A tyrosine on a helix of the RepB family plasmid replication initiator protein from the Chryseobacterium group marks the site considered here. It lies one turn from a phenylalanine, with charged residues to one side and a strand nearby. The binder is an antibody Fv. All structures and changes in binding described here are predicted by computation, and none is measured.

Target sequence: MEEKLSFYEFTQLSKEEQYNLAFTLGEFINASEKGNVRFALYKLLNSYVEAVYDSTENKIITLTSFLKSD

Starting design: VH: QVQLQQSGPRLVRPSQTLSLTCAISGDSINRIFIFWSWIRQSPSRGLEWLGRTFFGSSFYNDYAVSVKSRITVNPDTSRNQFTLQLNSVTPEDTALYYCARFDVGIKALDIWGQGTLVTVSS VL: QSALTQPASVSGSPGQSITISCTGTSSDVGGYNRFSWYQQHPDKAPKVLLYEVSKRPSGVSSRFSGSKSGNTASLTISGLQAEDQADYHCSSIDSSGYVVFGGGTKLTVL

Co-folded model of the target and the binder:
Amino acid sequence: MEEKLSFYEFTQLSKEEQYNLAFTLGEFINASEKGNVRFALYKLLNSYVEAVYDSTENKIITLTSFLKSD
Amino acid sequence: QVQLQQSGPRLVRPSQTLSLTCAISGDSINRIFIFWSWIRQSPSRGLEWLGRTFFGSSFYNDYAVSVKSRITVNPDTSRNQFTLQLNSVTPEDTALYYCARFDVGIKALDIWGQGTLVTVSS
Amino acid sequence: QSALTQPASVSGSPGQSITISCTGTSSDVGGYNRFSWYQQHPDKAPKVLLYEVSKRPSGVSSRFSGSKSGNTASLTISGLQAEDQADYHCSSIDSSGYVVFGGGTKLTVL
Repeated sequence: MEEKLSFYEFTQLSKEEQYNLAFTLGEFINASEKGNVRFALYKLLNSYVEAVYDSTENKIITLTSFLKSD
Repeated sequence: QVQLQQSGPRLVRPSQTLSLTCAISGDSINRIFIFWSWIRQSPSRGLEWLGRTFFGSSFYNDYAVSVKSRITVNPDTSRNQFTLQLNSVTPEDTALYYCARFDVGIKALDIWGQGTLVTVSS
Repeated sequence: QSALTQPASVSGSPGQSITISCTGTSSDVGGYNRFSWYQQHPDKAPKVLLYEVSKRPSGVSSRFSGSKSGNTASLTISGLQAEDQADYHCSSIDSSGYVVFGGGTKLTVL
């Protein structure tokens, strides 16, 4: 669907586009922390996207997408 | 308390570059989950989002299609500020220019600068 | 032309309730909606009034409420007061993740 991203289509986007869509269109679900690392989970259409932020390095380390497991 | 202070020239001649600065106090330009934005306002077009800069793994930029060929937004971490450059201006670029903070947590522009009226005229 | 449609003006008397509409297309909002509202008094910068359709920032009166039905968001101001006379801008996020604004609504308090 042109208005919805599939899991595969999201993984093909640039980092800039992934950050843009996750942070503007993604629905925030929850966050957790372990030490200096924060894990923020977003739901984006048919996928989940997890942003991993490292407070020591002050940057997003990874942006990982995955499908909901049944 | 977060504040955005704008500066820059108010009169620009056609074909020149409009350049404005937004200085940030009480927050950091490289704070994650924040988009630092430029918006303009004119009687004929209302509020118009122009673009942003934001920090993820590095600084990234997004620009409105209508100005993408002419706009640059530059972050400056040493001065904790960001600039707008709009090239090749015409009188249609006459507008009240705002910088603003977009907070990812609320998905809205929650802090605005005071505004700078820029006139493009000979 | 604006991607979000608002009435150009609306008026009401003190104590009444008024509603300002904001309509987008499904393609502009991509099937998900992040409507926000900004209040702008003359010669002032806009101030966020509502976000995520209906949520109020700290310090915004409960007289301001928001709702959404389909592609139309609504701002309702109850107990209208003279200081509510201002311009009201709706905003959303388009399918590319870019911020879009309505044309603005001038509220006159009679």

Numbering is sequential along each chain. Binder residues are marked heavy or light, and unmarked residues belong to the target. At the start, heavy CDR-H2 lies against Y19 and the strand at K59 and I60, while heavy F33, heavy F35 and heavy V104 gather around F23. The light chain meets N20, T24 and L25. Each round mutates the baseline, meaning the best design so far, and is compared with it.

In round 1, heavy S57->V scores below the starting design and is dropped. The serine, in CDR-H2, hydrogen bonds to Y19 through its backbone, whereas valine only rests against that residue. Losing the bond may cost more than is gained by new CDR-H1 contacts with Y53 and N58.

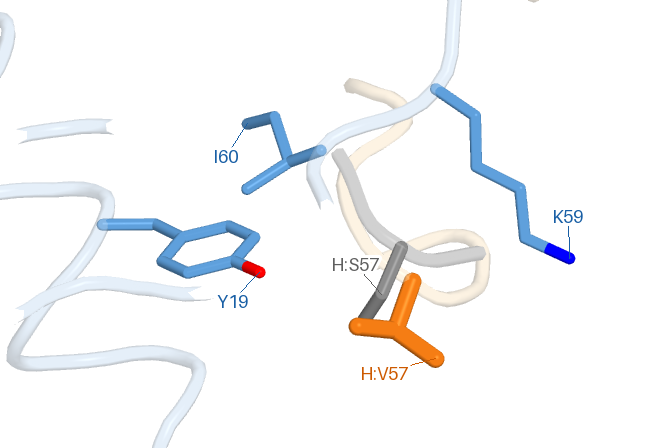
Heavy S57->V is shown with Y19, K59 and I60, with the old side chain gray, the new one orange and target residues blue. The close-ups each come from a single predicted structure, whose polar contacts are dashed; the text counts only contacts that most of the models share.

Round 2 tests heavy N61->Y, which scores level with the baseline and is not kept. This CDR-H2 position goes from grazing E16 to making a backbone hydrogen bond with it, and heavy F33 reaches Y53, without evident benefit.

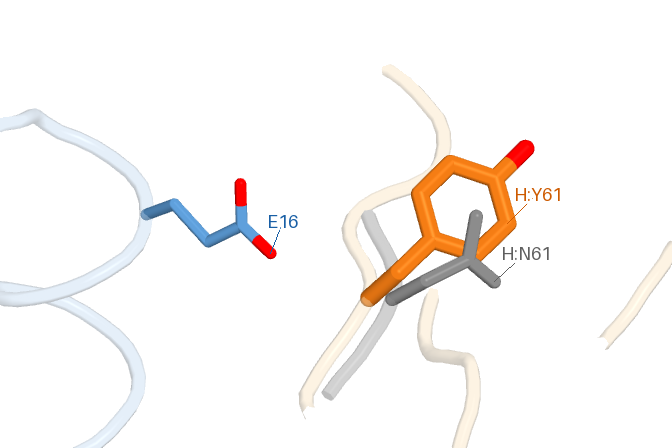
Heavy N61->Y is shown beside E16.

In round 3, heavy G56->P outperforms the baseline in silico and is carried forward. Proline preserves the main-chain hydrogen bond between CDR-H2 and I60 and adds packing against Y19, although heavy I32 and heavy F55 lose contact with K59. Its ring plausibly covers aromatic surface that glycine leaves bare, and may also steady the loop.

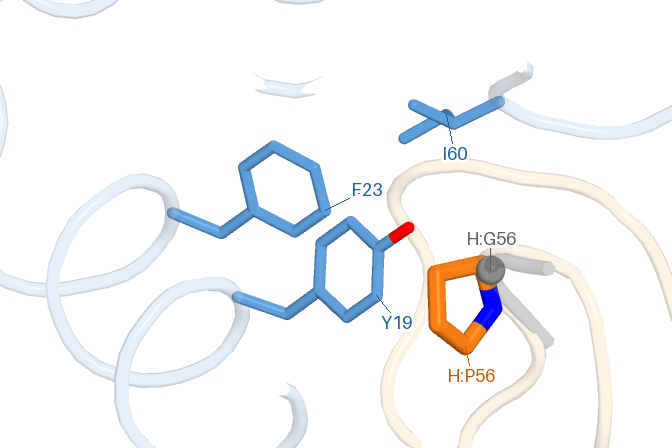
Heavy G56->P is shown with Y19, F23 and I60.

Round 4 combines heavy P56->I/V104->T, and predicted binding is essentially unchanged. Isoleucine retains the bond to I60 and touches both Y19 and I60, while threonine in CDR-H3 sits against F23 as valine does. Elsewhere, contacts form with Y53 and N58, but heavy Y60 leaves Y19. Neither mutation is kept.

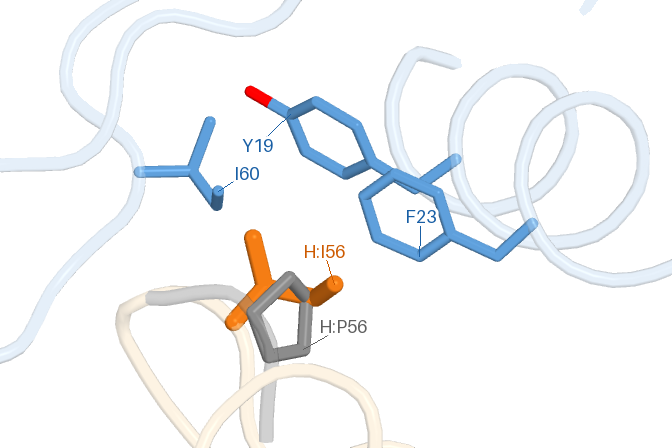
Heavy P56->I is shown with Y19, F23 and I60.

With heavy S57->L/N61->Y, the round 5 design is expected to be a much weaker binder. Heavy S57 rests on K59 in the current baseline, and leucine contacts I60 instead. The tyrosine again bonds to E16. Since that mutation is neutral in round 2, suspicion falls on leucine, which like valine puts a hydrophobic group near target lysines.

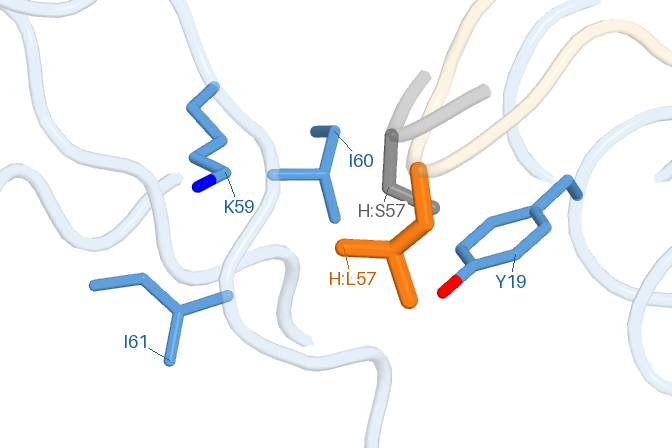
Heavy S57->L is shown with Y19, K59, I60 and I61.

Round 6, heavy S57->Y/light G97->H, underperforms in silico. Tyrosine trades K59 for K15 and I60, and histidine in CDR-L3 presses on L21, T24 and L25, where glycine only skims the helix. The Fv shifts on the target, and heavy P56 loses its bond to I60. Added bulk may displace the binder, but the two effects cannot be separated.

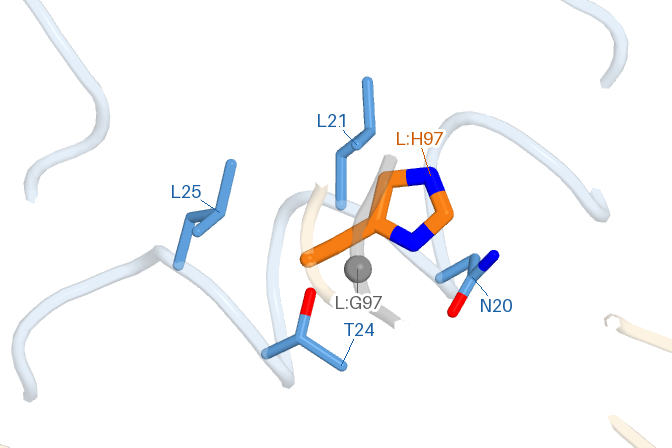
Light G97->H is shown with N20, L21, T24 and L25.

In round 7, light S96->Q scores on a par with the baseline, which stands. Both residues bond to N20 through the CDR-L3 backbone, an interaction that should depend little on the side chain.

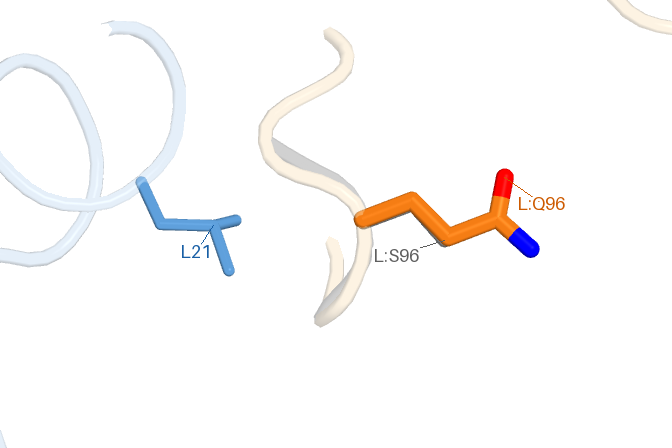
Light S96->Q is shown beside L21.

Round 8 takes heavy P56->I alone, and it scores far below the baseline. No reliable binding geometry emerges, so the fate of the proline's contacts with Y19 and I60 is unknown. The contrast with round 4 suggests that heavy V104->T compensates in the isoleucine background, though the contacts do not show how.

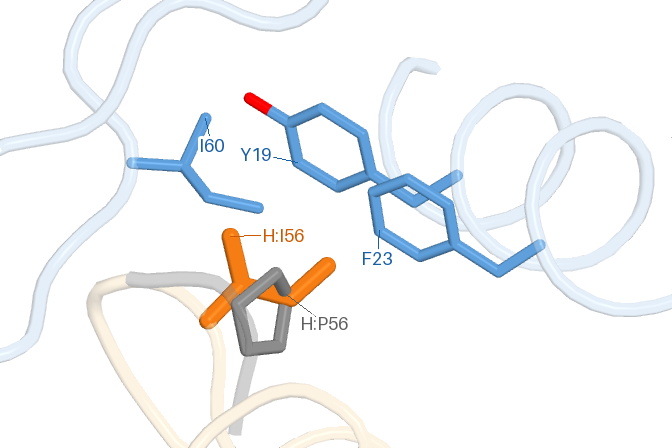
The single mutation heavy P56->I is shown with Y19, F23 and I60.

Light D94->T, in round 9, leaves expected binding much as it is and is set aside. Either side chain at this CDR-L3 position only brushes L25, so removing the charge alters little at the interface.

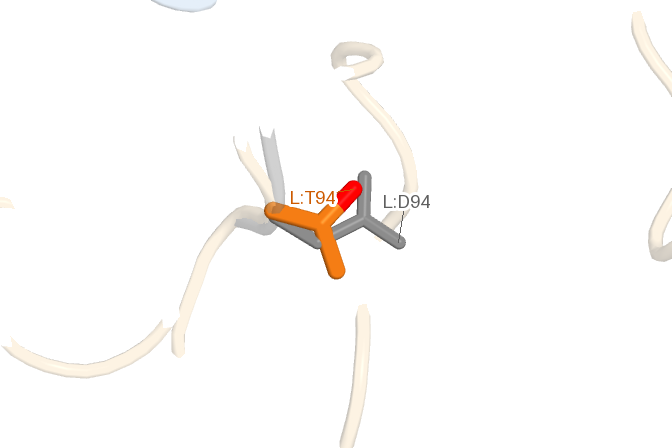
Light D94->T is shown with no target residue near enough to draw.

In round 10, heavy R52->T/light D94->W underperforms severely in silico. The Fv cannot be placed on the target with confidence. Threonine is probably too short to replace the hydrogen bond from the CDR-H2 arginine to N20, and tryptophan may be too large for the interface rim. Either or both could be responsible.

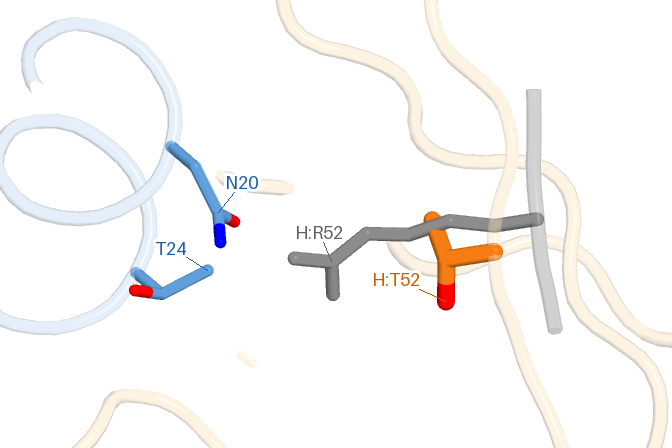
Heavy R52->T is shown with N20 and T24.

Round 11 introduces light R34->Q and scores about even with the baseline. The CDR-L1 arginine lies against L25, whereas glutamine makes no lasting contact. That packing appears dispensable, although the arginine stays.

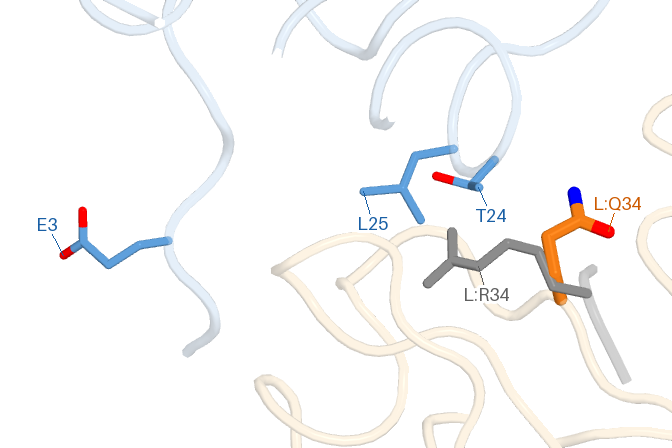
Light R34->Q is shown with E3, T24 and L25.

In round 12, light G97->A is expected to give a far weaker binder. Glycine lies at the edge of contact with N20, L21 and T24, and alanine yields no dependable model of the complex. Together with the shift in round 6, this suggests that CDR-L3 needs the clearance or backbone freedom of glycine. Size alone is an incomplete explanation, since the histidine-containing pair fares less badly.

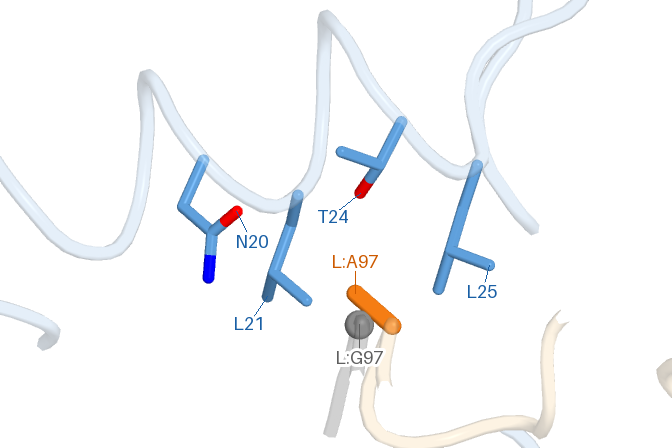
Light G97->A is shown with N20, L21, T24 and L25.

Heavy N30->R, in round 13, scores below the baseline. The CDR-H1 backbone still bonds to N58, but neighbouring heavy I32 loses its packing there, while heavy P56 gains contact with I60. These small changes do not clearly explain the decline.

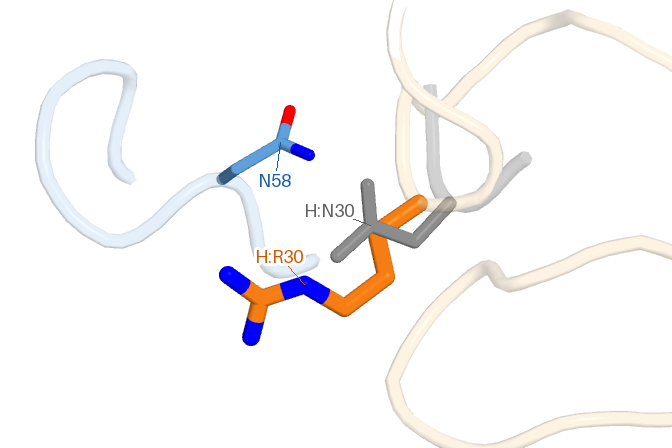
Heavy N30->R is shown beside N58.

Round 14 tests light S27->P, with no appreciable difference in silico. A glancing contact between CDR-L1 and M1 disappears, consistent with a peripheral position, and the serine is retained.

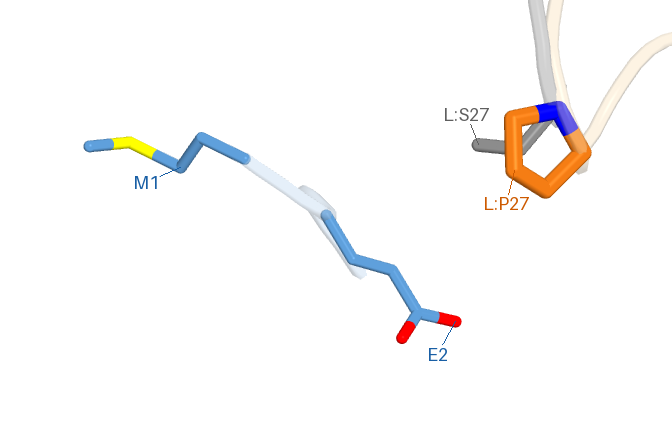
Light S27->P is shown with M1 and E2.

In round 15, heavy S57->D is expected to make a stronger binder and joins heavy G56->P in the baseline. Aspartate keeps the serine's contact with K59, forms a salt bridge with K15, and both hydrogen bonds to and packs against Y19. A short acidic side chain seems to suit this lysine-flanked spot, which would also account for the poorer showing of designs with valine, leucine or tyrosine there.

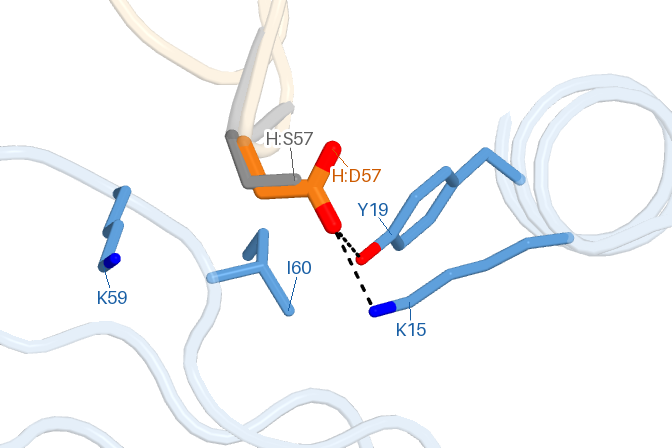
Heavy S57->D is shown with K15, Y19, K59 and I60.

Round 16, heavy Y60->R, scores far below the new baseline. The CDR-H2 tyrosine lies across E16 and Y19. Arginine leaves Y19, bonds to the E16 backbone and forms a salt bridge with E17. Meanwhile heavy D57 loses its bridge to K15, heavy P56 its bond to I60, and heavy F35 its contact with F23. The new charge pair apparently comes at the expense of more valuable interactions.

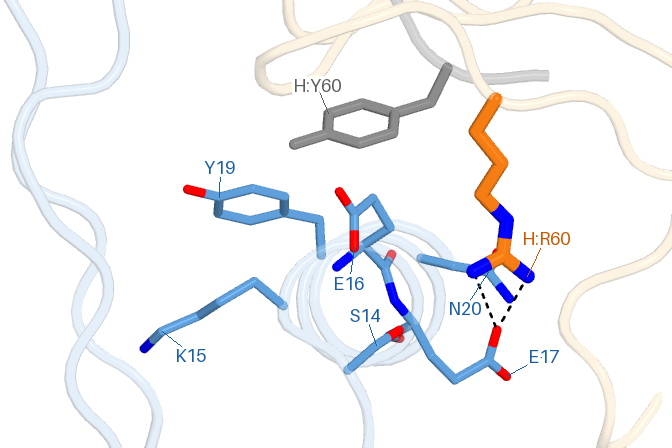
Heavy Y60->R is shown with S14, K15, E16, E17, Y19 and N20.

In round 17, heavy P56->A/V104->T scores above the baseline, and both mutations are kept. Alanine holds the main-chain bond to I60 and packs against I60 as well as Y19, so the proline ring is not required in this background. Threonine stays on F23, and contact with K59 passes from heavy D57 to heavy F55. Neither mutation is tested alone, so the gain belongs to the pair.

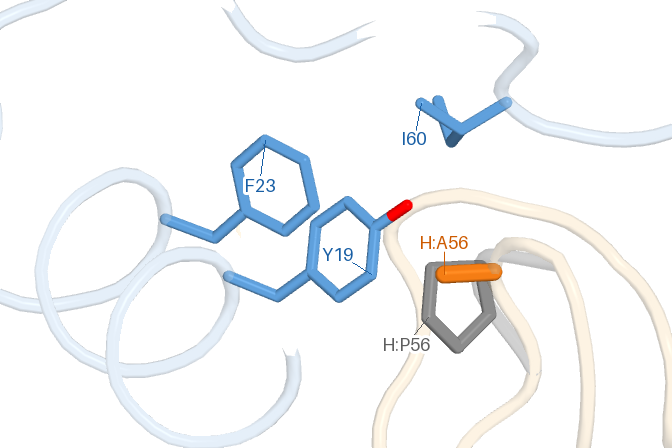
Heavy P56->A is shown with Y19, F23 and I60.

The round 17 design is the best of the series. It differs from the start by heavy G56->A/S57->D/V104->T, scores far above it, and has a confidently predicted interface.

Final design: VH: QVQLQQSGPRLVRPSQTLSLTCAISGDSINRIFIFWSWIRQSPSRGLEWLGRTFFADSFYNDYAVSVKSRITVNPDTSRNQFTLQLNSVTPEDTALYYCARFDTGIKALDIWGQGTLVTVSS VL: QSALTQPASVSGSPGQSITISCTGTSSDVGGYNRFSWYQQHPDKAPKVLLYEVSKRPSGVSSRFSGSKSGNTASLTISGLQAEDQADYHCSSIDSSGYVVFGGGTKLTVL

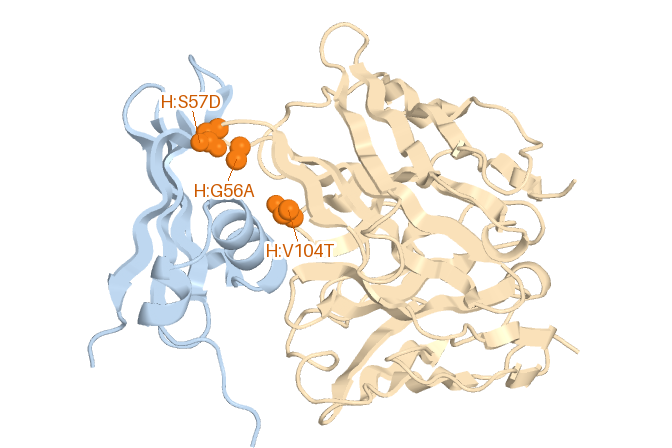
The final complex is shown with the target pale blue, the binder pale orange and side chains that differ from the start as orange spheres.

The predictions favor a binder whose CDR-H2 covers Y19 while bonding to the backbone of I60. That means a compact nonpolar residue, alanine or proline, at heavy 56, an aspartate at heavy 57 facing K15, and a tyrosine at heavy 60 across E16 and Y19. Around F23, the favored design has phenylalanines at heavy 33 and 35 and a threonine at heavy 104. It also retains hydrophobic heavy I32 against the strands, heavy R52 bonded to N20, and heavy K107 bonded to the backbone of F23 and G26, although none of these is varied alone.

In the light chain, the predictions favor glycine at light 97 and are indifferent to the single mutations tried at light 27, 34, 94 and 96. They argue against hydrophobic or bulky residues at heavy 57, isoleucine at heavy 56 without threonine at heavy 104, and arginine at heavy 30 or 60. More generally, they disfavor added contacts that disturb the hold on Y19 and the I60 backbone.